Antibody substitutions against a Marinobacter core-binding domain

A surface crowded with charged and polar side chains is awkward to bind, because water already satisfies it and an antibody has to compensate for each group it covers. That was the problem posed by this site on a core-binding (CB) domain-containing protein from Marinobacter, where helices and loops presented arginines, lysines and acids with only a few nonpolar residues among them.

The target sequence was: MSKSPFLQSVRTEIRTKQYSYRTEKTYLYWVRQFILFNDKKHPEVMGNREIERFLNHLAVNRGVSPATQNQALCAIIFLYKNVLKREIENLHYKMSKTPRRILFATLLPPSY

The starting antibody Fv was: VH: QVQLVQSGAEVKKPGASVKVSCKASGYTFTKHQMNWVRQAPGQGLEWMGEIGLRTGKTYYDEKFQGRVTMTRDTSISTAYMELSRLRSDDTAVYYCARSSNEYYSSFDYWGQGTTVTVSS VL: DIQMTQSPSFLSASVGDRVTITCRASQSVSKGLAWYQQKPEKAPKRLIYKASTLSSGVPSRFSGSGSGTEFTLTISSLQPEDFATYYCQQNYYSPHTFGQGTKLEIK

Predicted starting complex, target first:
């Protein structure tokens, strides 16, 4: 996990920007999830296809909130802009929707 | 030397299924994704989908969703594509193609192709 | 889905000619474009990737240019073995999409 040389470089860049510890943990979480989702490919060889697939997966398959999807997007933008020094352009992805509220909150599988 | 060797030609009736294999050699099988592309007689190339060979995660073109299944067996470095409920317009040459490991990924090596003929 | 349109669909040229094939994307694909050559009854072979990078073992008479929505494949001096169908492919967005092909006939 954090012993990956690449993930250490991400951590270092987050700390250079003086982001909070909570932001550091959140960004590293999403960077790891993004890598694992894309067959463990190094982010340097990934692009719009991989980013859009991951964001679509969060919205459609995981059913995450809009805030959670945006958090993942922010982490990925930070990764590419600040660590990899590459701009992300023209992302096309499905926006998360607010999950339907379930009264008494036990009707959805725990993985939600 | 990178090589992708596909299974032999198939003749099928409408409604049947076909499963094409693609055996890879000359590289680390799981480090590249595998794509399937078909070409109907006299027609262009049509991307069907891809599979990540480490995780088995698949992405299918909408046209084939629900009829295509892509799998792999990492112990024998082989990818598979199965197309079900065959129709006569599924008659084509089916190719496996390896994704390059690059930012703008493309198909750097192709199998020899497998002819599938669907006729009554 | 990104539509890729090749021009021309058919091209006839003589050995030694300069040949240019154009590929247009329905929206920007940056440099995410590859060119393939396919001879009759053969699998496609990658010629160009990243819009302008020549694949290993491909003769230097082949070149690619462009970015965004407009791309060209150029053969600077056509050879008899260049008789084939040529396809562009965008690989910036999912799904991958191919142009409809350009059939190049010699003479």
């Amino acid at each position: 996990m954090s012993k990956s040389p690449f993930l250490q470089s991400v951590r270092t860049e987050i700390r250079t920007k003086q982001y909070s510890y909570r932001t550091e943990k959140t960004y590293l979480y999403w960077v790891r999830q993004f890598i694992l989702f894309n067959d463990k490919k190094h982010p340097e060889v990934m692009g719009n296809r991989e980013i859009e697939r991951f964001l679509n997966h969060l919205a459609v398959n995981r059913g995450v909130s809009p805030a959670t999807q945006n958090q993942a997007l922010c982490a990925i933008i930070f990764l590419y802009k600040n660590v990899l020094k590459r701009e992300i352009e023209n992302l096309h992805y499905k926006m998360s929707k607010t999950p339907r509220r379930i009264l008494f909150a036990t009707l959805l599988p725990p993985s939600y | 030397q990178v090589q992708l060797v596909q299974s032999g030609a198939e003749v099928k009736k409408p409604g049947a299924s076909v499963k094409v294999s693609c055996k890879a050699s000359g590289y680390t099988f799981t480090k590249h994704q595998m794509n399937w592309v078909r070409q109907a007689p006299g027609q262009g190339l049509e991307w069907m989908g891809e599979i990540g060979l480490r995780t088995g995660k698949t992405y299918y073109d909408e046209k084939f969703q629900g009829r295509v299944t892509m799998t792999r067996d990492t112990s024998i470095s082989t990818a598979y594509m199965e197309l079900s409920r065959l129709r006569s317009d599924d008659t084509a040459v089916y190719y496996c193609a390896r994704s390059s490991n690059e930012y703008y990924s493309s198909f750097d090596y192709w199998g020899q192709g497998t002819t599938v003929t669907v006729s009554s | 889905d990104i539509q890729m349109t090749q021009s021309p669909s058919f091209l006839s040229a003589s050995v030694g000619d300069r040949v240019t094939i154009t590929c247009r994307a329905s929206q920007s694909v940056s440099k995410g474009l590859a060119w393939y050559q396919q001879k009759p009854e053969k699998a496609p072979k990658r010629l160009i990737y990243k819009a302008s990078t020549l694949s290993s073992g491909v003769p230097s008479r082949f070149s690619g240019s462009g970015s965004g929505t407009e791309f060209t494949l150029t053969i600077s001096s056509l050879q008899p073995e260049d008789f084939a169908t040529y396809y562009c492919q965008q690989n910036y967005y999912s799904p991958h999409t191919f142009g409809q092909g350009t059939k190049l006939e010699i003479k």

All structures were computed rather than measured, as was every verdict on whether a substitution strengthened binding, weakened it or left it alone. Numbering ran sequentially along each chain. Each mutant was built from and compared with the reference, meaning the best design up to that point.

In the starting model, heavy-chain Glu50 formed salt bridges with target Arg49 and Arg53, while light-chain His96 and Ser94 hydrogen-bonded to those two arginines, respectively. Heavy-chain residues 53 to 55 gathered around target Asp39, and heavy-chain Tyr103 lay against target Met46, Gly47 and Arg86. Light-chain Tyr92 and Tyr93 covered the area around target Asn48, Glu52 and His92.

Heavy-chain p.Asn101His, in CDR-H3, ranked far worse than the start. Asn101 had only grazed target Val45, yet the mutant could not be placed reliably on the target. So faint a contact did not explain so large a loss.

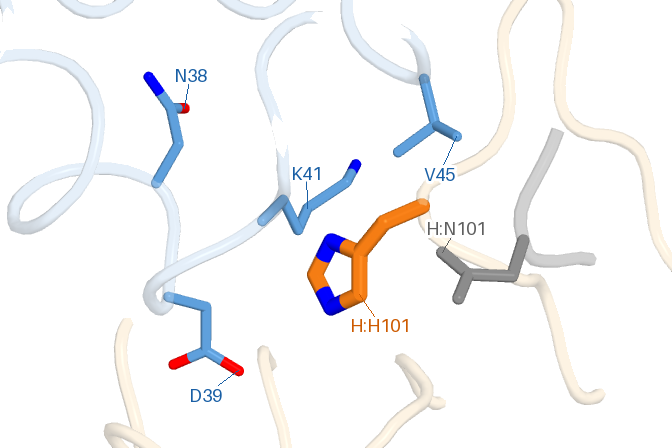
Heavy-chain p.Asn101His is overlaid on the reference pose, with the old side chain gray, the new one orange, and target Asn38, Asp39, Lys41 and Val45 blue. Dashes in these pictures mark polar contacts in a single prediction; some don't hold up in repeat predictions, and the text doesn't count them.

Heavy-chain p.Glu50Thr + p.Tyr59Phe, both in CDR-H2, was expected to reduce affinity sharply. Glu50 had paired with target Arg49 and Arg53, and Tyr59 had rested on target Phe37 and Arg53. No dependable pose emerged for the mutant. Losing a carboxylate beside two arginines was a plausible cause, although its effect could not be separated from losing the tyrosine hydroxyl.

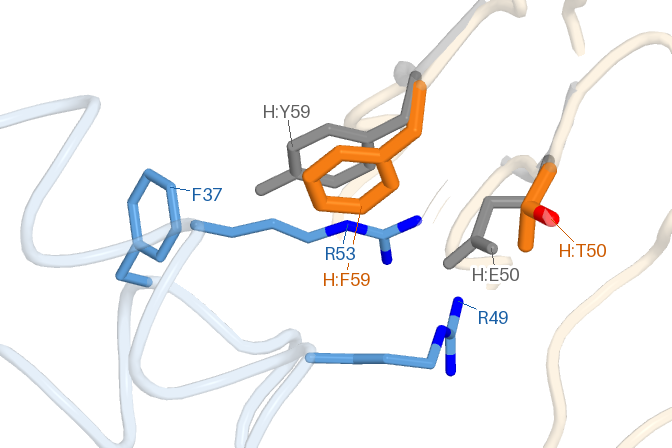
Heavy-chain p.Glu50Thr + p.Tyr59Phe is overlaid on the reference pose beside target Phe37, Arg49 and Arg53.

Heavy-chain p.Arg54Leu + light-chain p.Tyr92Gln ranked far better and became the reference. In CDR-H2, Leu54 kept the backbone hydrogen bond to target Asp39 and the packing against target Asp39 and Lys40, giving up only the arginine's bond to the Asp39 backbone. In CDR-L3, Gln92 still leaned on target Asn48 but lacked the tyrosine's hydrogen bonds to that residue and to the backbone of target Glu89. Neighbouring light-chain Tyr93 gained contact with target Asn48. Removing a positive charge beside a target lysine may have helped, as may making room for Tyr93, but neither substitution was tested alone.

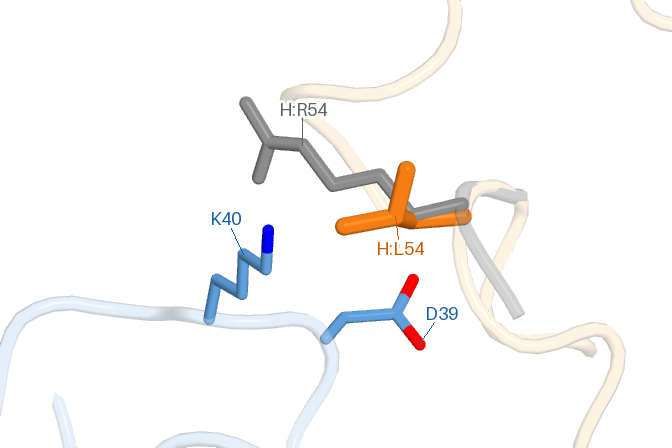
Heavy-chain p.Arg54Leu is shown with target Asp39 and Lys40.

Light-chain p.Tyr93Asn ranked worse than this new reference. The tyrosine had spread across target Asn48, Glu52 and His92 while hydrogen-bonding to the backbone of target Asn90. Asparagine kept that bond and added one to target Glu52, and heavy-chain Glu50 picked up packing against target Arg53, but the ring's contacts were gone. An extra polar bond apparently did not repay the lost surface coverage.

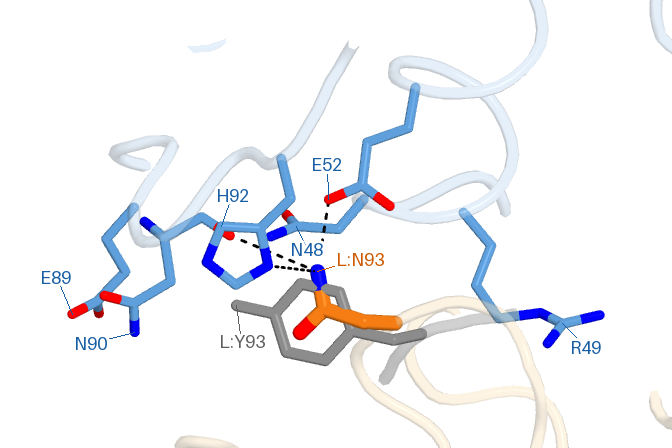
Light-chain p.Tyr93Asn is shown among target Asn48, Glu52, Asn90 and His92.

Reduced affinity was expected for heavy-chain p.Ser105Tyr. This CDR-H3 serine had scarcely reached target Arg49, whereas the tyrosine both lay against it and hydrogen-bonded to it. Light-chain Gln92 also gained a hydrogen bond to target Asn48. These gains did not account for the result, though fitting a large ring beside an already well-surrounded arginine may have carried a cost.

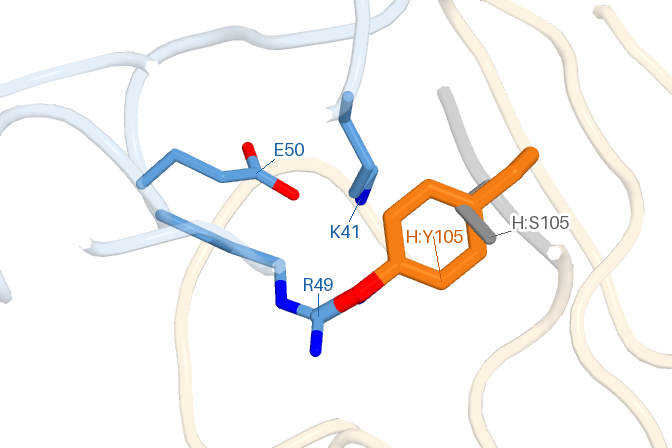
Heavy-chain p.Ser105Tyr appears with target Lys41, Arg49 and Glu50.

Heavy-chain p.Tyr59Ile ranked worse. Isoleucine packed against target Arg53, as the tyrosine did in the reference, but light-chain Ser94 lost its hydrogen bond to that arginine. The branched side chain may have disturbed the placement of a target residue that both antibody chains shared.

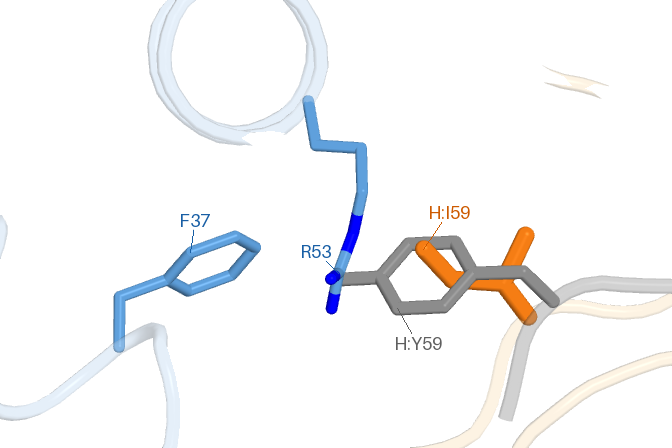
Heavy-chain p.Tyr59Ile is shown beside target Phe37 and Arg53.

With heavy-chain p.Tyr59Gln + p.Glu102Ile, the design ranked far worse. Tyr59 had supported target Arg53, while Glu102 in CDR-H3 had only brushed target Val45. The mutant's pose was too uncertain for new contacts to be read, and the loss could not be assigned to either substitution.

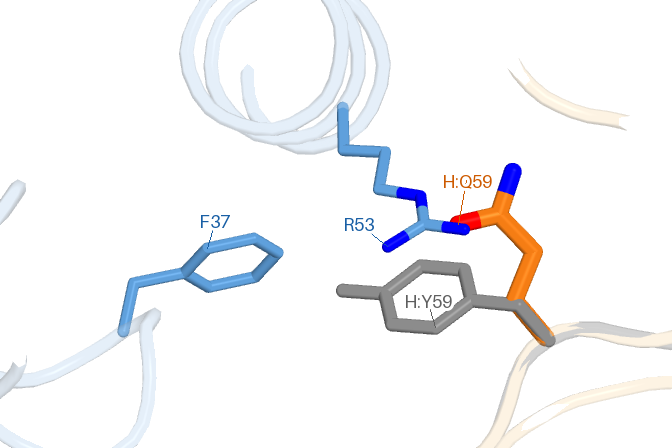
Heavy-chain p.Tyr59Gln is overlaid on the reference pose near target Phe37 and Arg53.

Heavy-chain p.Glu102Arg on its own was expected to reduce affinity greatly. It gave no trustworthy binding geometry, which the glutamate's marginal contact with target Val45 did not explain. The acid may have supported the loop's shape or offered longer-range attraction to the site's basic residues, an attraction that arginine would reverse.

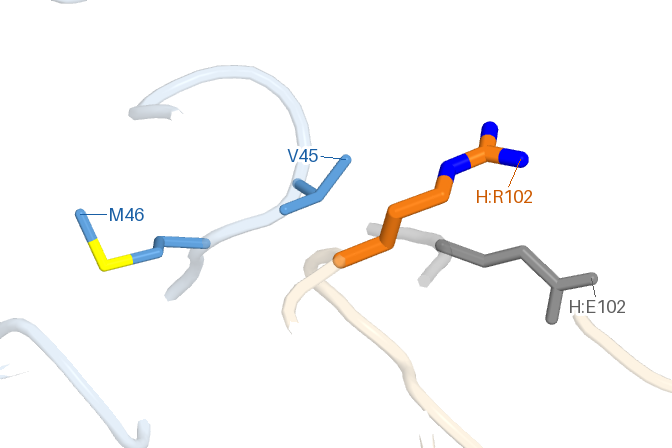
Heavy-chain p.Glu102Arg is overlaid on the reference pose near target Val45 and Met46.

Heavy-chain p.Tyr59Asp + light-chain p.Asn91Glu ranked far worse. Tyr59 had lain against target Arg53, and Asn91 in CDR-L3 had made glancing contact with target Arg49. Although both new acids were introduced near arginines, the complex could not be modelled with confidence. They may have been poorly oriented for salt bridges or repelled by heavy-chain Glu50, but their separate effects remained unknown.

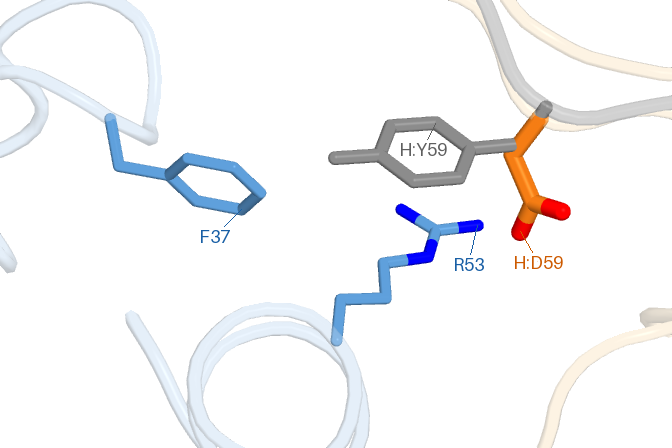
Heavy-chain p.Tyr59Asp is overlaid on the reference pose with target Phe37 and Arg53.

Light-chain p.Tyr93Trp was expected to reduce affinity. Tryptophan preserved the packing against target Asn48, Glu52 and His92 and extended it to target Asn90, but lost the hydrogen bond to the Asn90 backbone. Together with the asparagine mutant, this suggested that the position needed both a ring and a well-placed polar group, which tyrosine supplied in one side chain.

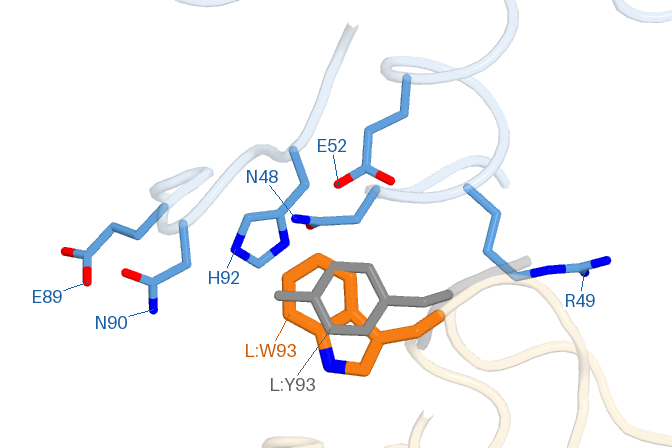
Light-chain p.Tyr93Trp is shown among target Asn48, Glu52, Asn90 and His92.

The heavy-chain p.Gly52Asn mutant ranked far worse. Gly52 in CDR-H2 had only just touched target Asp39, and no reliable pose was found with asparagine there. Glycine fits tight spaces and unusual backbone angles, so a side chain may have distorted the loop that held this target aspartate.

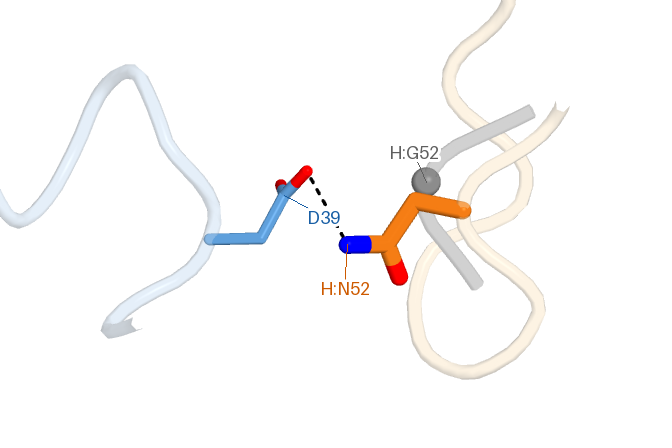
Heavy-chain p.Gly52Asn appears next to target Asp39.

A large reduction in affinity was expected from heavy-chain p.Glu102Trp. The glutamate's slight contact with target Val45 again offered no explanation, and the mutant had no convincing placement. Every mutant that replaced Glu102, whether with an aliphatic, basic or aromatic residue, had fared badly, which pointed to a role for the acid beyond direct contact.

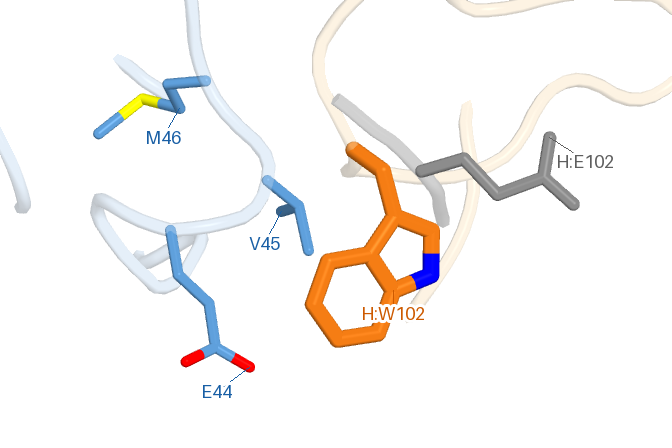
Heavy-chain p.Glu102Trp is overlaid on the reference pose beside target Glu44, Val45 and Met46.

Light-chain p.His96Leu ranked better and was carried forward. In the reference, this CDR-L3 histidine had packed against target Arg49 without the hydrogen bond seen in the starting model. Leucine kept the packing, and the backbone of heavy-chain Ser105 gained a hydrogen bond to the same arginine. Arginine has a hydrocarbon stem and flat faces as well as a charge, so a nonpolar neighbour may have seated it better while other groups met its polar needs.

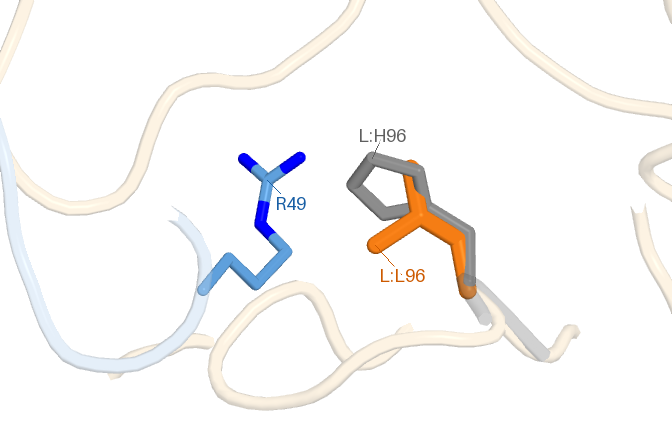
Light-chain p.His96Leu is shown with target Arg49.

Heavy-chain p.Tyr59Gly + light-chain p.Gln92Ser ranked worse than the updated reference. Glycine left target Arg53 almost untouched, and Ser92 traded packing against target Asn48 for a backbone-to-backbone hydrogen bond with target Arg49. Light-chain Tyr93 and Ser94 gained hydrogen bonds to target Asn48 and Arg49, respectively. However, that arginine lost its packing with Ser94 and its bonds to the backbones of heavy-chain Ser105 and light-chain Asn91. Lost packing may have outweighed the new bonds, though neither substitution could be singled out.

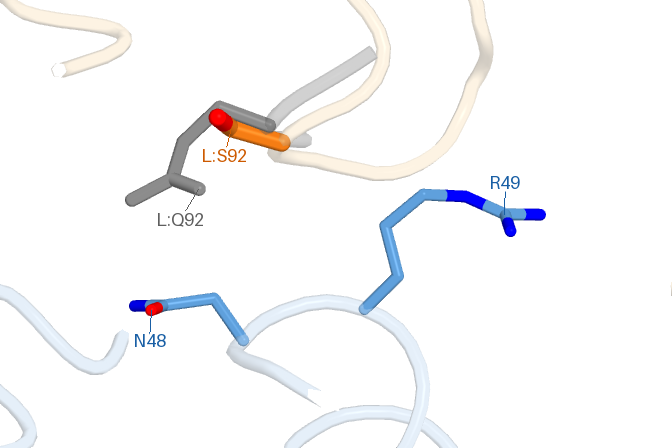
Light-chain p.Gln92Ser appears beside target Asn48 and Arg49.

Heavy-chain p.Lys57Ala left predicted affinity about the same, and the reference kept its lysine. That CDR-H2 side chain had rested on target Phe37, whereas alanine made no persistent target contact. The backbone bond from heavy-chain Ser105 to target Arg49 also disappeared, suggesting that neither interaction contributed much on balance.

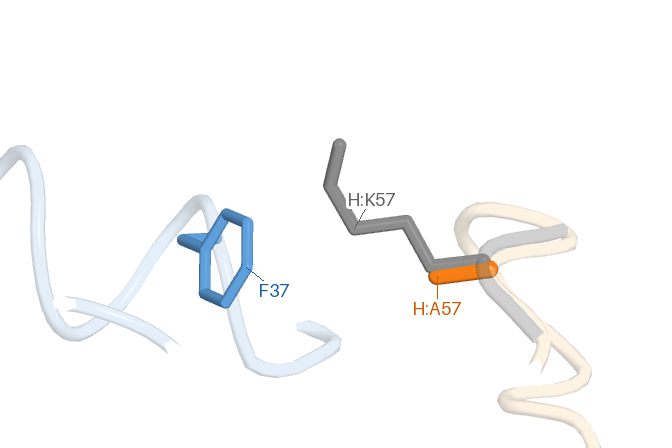
Heavy-chain p.Lys57Ala is shown with target Phe37.

Light-chain p.Ser94Asp was expected to enhance affinity, and this mutant became the reference. Serine had packed against target Arg49 and hydrogen-bonded to target Arg53. Aspartate retained the packing and formed salt bridges with both, while heavy-chain Tyr103 gained contact with target Val45. Backbone hydrogen bonds were lost from heavy-chain Leu53 to target Asp39, and from heavy-chain Ser105 and light-chain Asn91 to target Arg49. The charge pairing probably outweighed those losses because this CDR-L3 position already placed a short side chain within reach of both arginines.

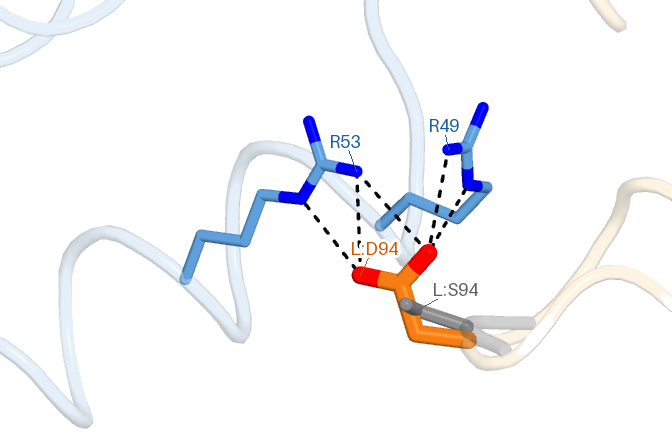
Light-chain p.Ser94Asp appears with target Arg49 and Arg53.

Heavy-chain p.Tyr59Ser + light-chain p.Gln92Asn ranked about level with the reference and was not retained. Ser59 still contacted target Arg53, and Asn92 replaced packing against target Asn48 with a hydrogen bond. Light-chain Tyr93 gained a bond to target Asn48 and packing against target Asn90. Heavy-chain Leu53 recovered its backbone bond to target Asp39, while heavy-chain Tyr103 lost contact with target Val45. A ring at heavy-chain position 59 thus seemed dispensable in this setting, although one substitution could have offset the other.

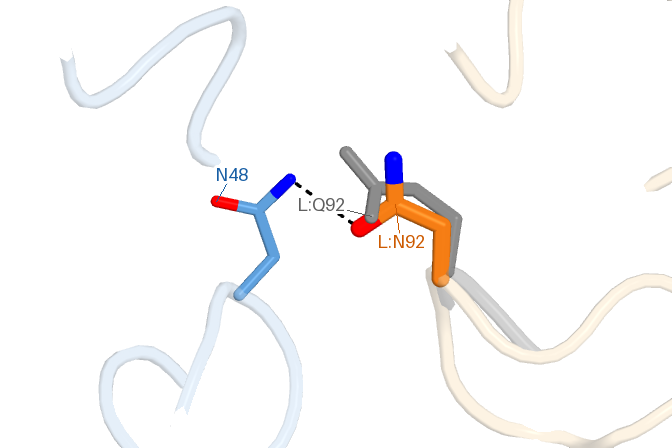
Light-chain p.Gln92Asn is shown next to target Asn48.

Light-chain p.Leu96Gly ranked worse. Leucine had lain against target Arg49, whereas glycine kept no stable contact with the target. Hydrogen bonds appeared from heavy-chain Gln33 to target Asp39 and from light-chain Gln92 to target Asn48, but heavy-chain Tyr103 no longer packed against target Val45. Taken with the histidine comparison, this suggested that leucine's nonpolar bulk was useful in itself.

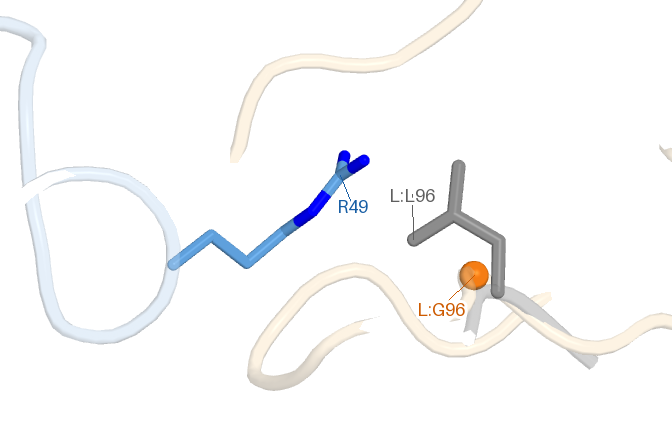
Light-chain p.Leu96Gly is shown with target Arg49.

The best design overall carried heavy-chain p.Arg54Leu together with light-chain p.Tyr92Gln + p.Ser94Asp + p.His96Leu. It ranked far better than the start, and its interface was predicted with confidence.

Its sequence was: VH: QVQLVQSGAEVKKPGASVKVSCKASGYTFTKHQMNWVRQAPGQGLEWMGEIGLLTGKTYYDEKFQGRVTMTRDTSISTAYMELSRLRSDDTAVYYCARSSNEYYSSFDYWGQGTTVTVSS VL: DIQMTQSPSFLSASVGDRVTITCRASQSVSKGLAWYQQKPEKAPKRLIYKASTLSSGVPSRFSGSGSGTEFTLTISSLQPEDFATYYCQQNQYDPLTFGQGTKLEIK

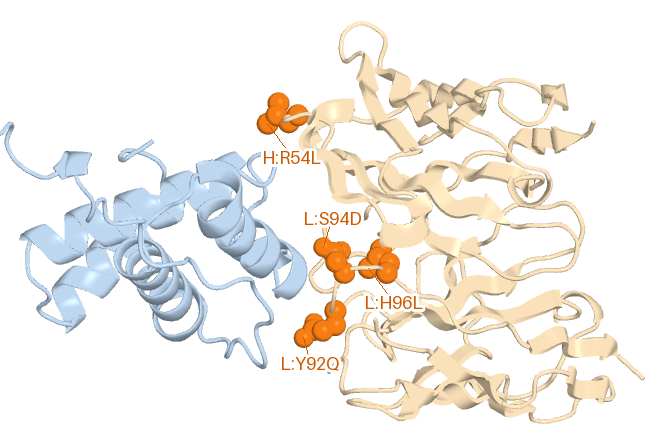
The whole final complex is shown with the target pale blue, the antibody pale orange and the side chains that differ from the start as orange spheres.

The predictions favored a binder organized around target Arg49 and Arg53, with acids at heavy-chain 50 and light-chain 94 each reaching both arginines. Nonpolar leucine at light-chain 96 supported target Arg49, and heavy-chain Tyr59 supported target Arg53, although serine was tolerated there in one pairing. At light-chain 93, tyrosine was preferred, apparently because it combined broad packing with a hydrogen bond to the backbone of target Asn90. Heavy-chain Leu54 against target Asp39 and Lys40, and light-chain Gln92 against target Asn48, were favored as a pair. Heavy-chain Gln33, Thr55 and Tyr103 also carried contacts, to target Lys41, Asp39 and the Val45, Met46 and Arg86 patch respectively, but were never varied.

The predictions argued against replacing heavy-chain Gly52, Asn101 or Glu102, however little they touched the target. They also disfavored tyrosine at heavy-chain 105, isoleucine at heavy-chain 59, removal of the side chain at light-chain 96, and acids added together at heavy-chain 59 and light-chain 91. Extra hydrogen bonds alone were a poor guide, and added negative charge was favored where it reached both arginines while preserving the packing around them.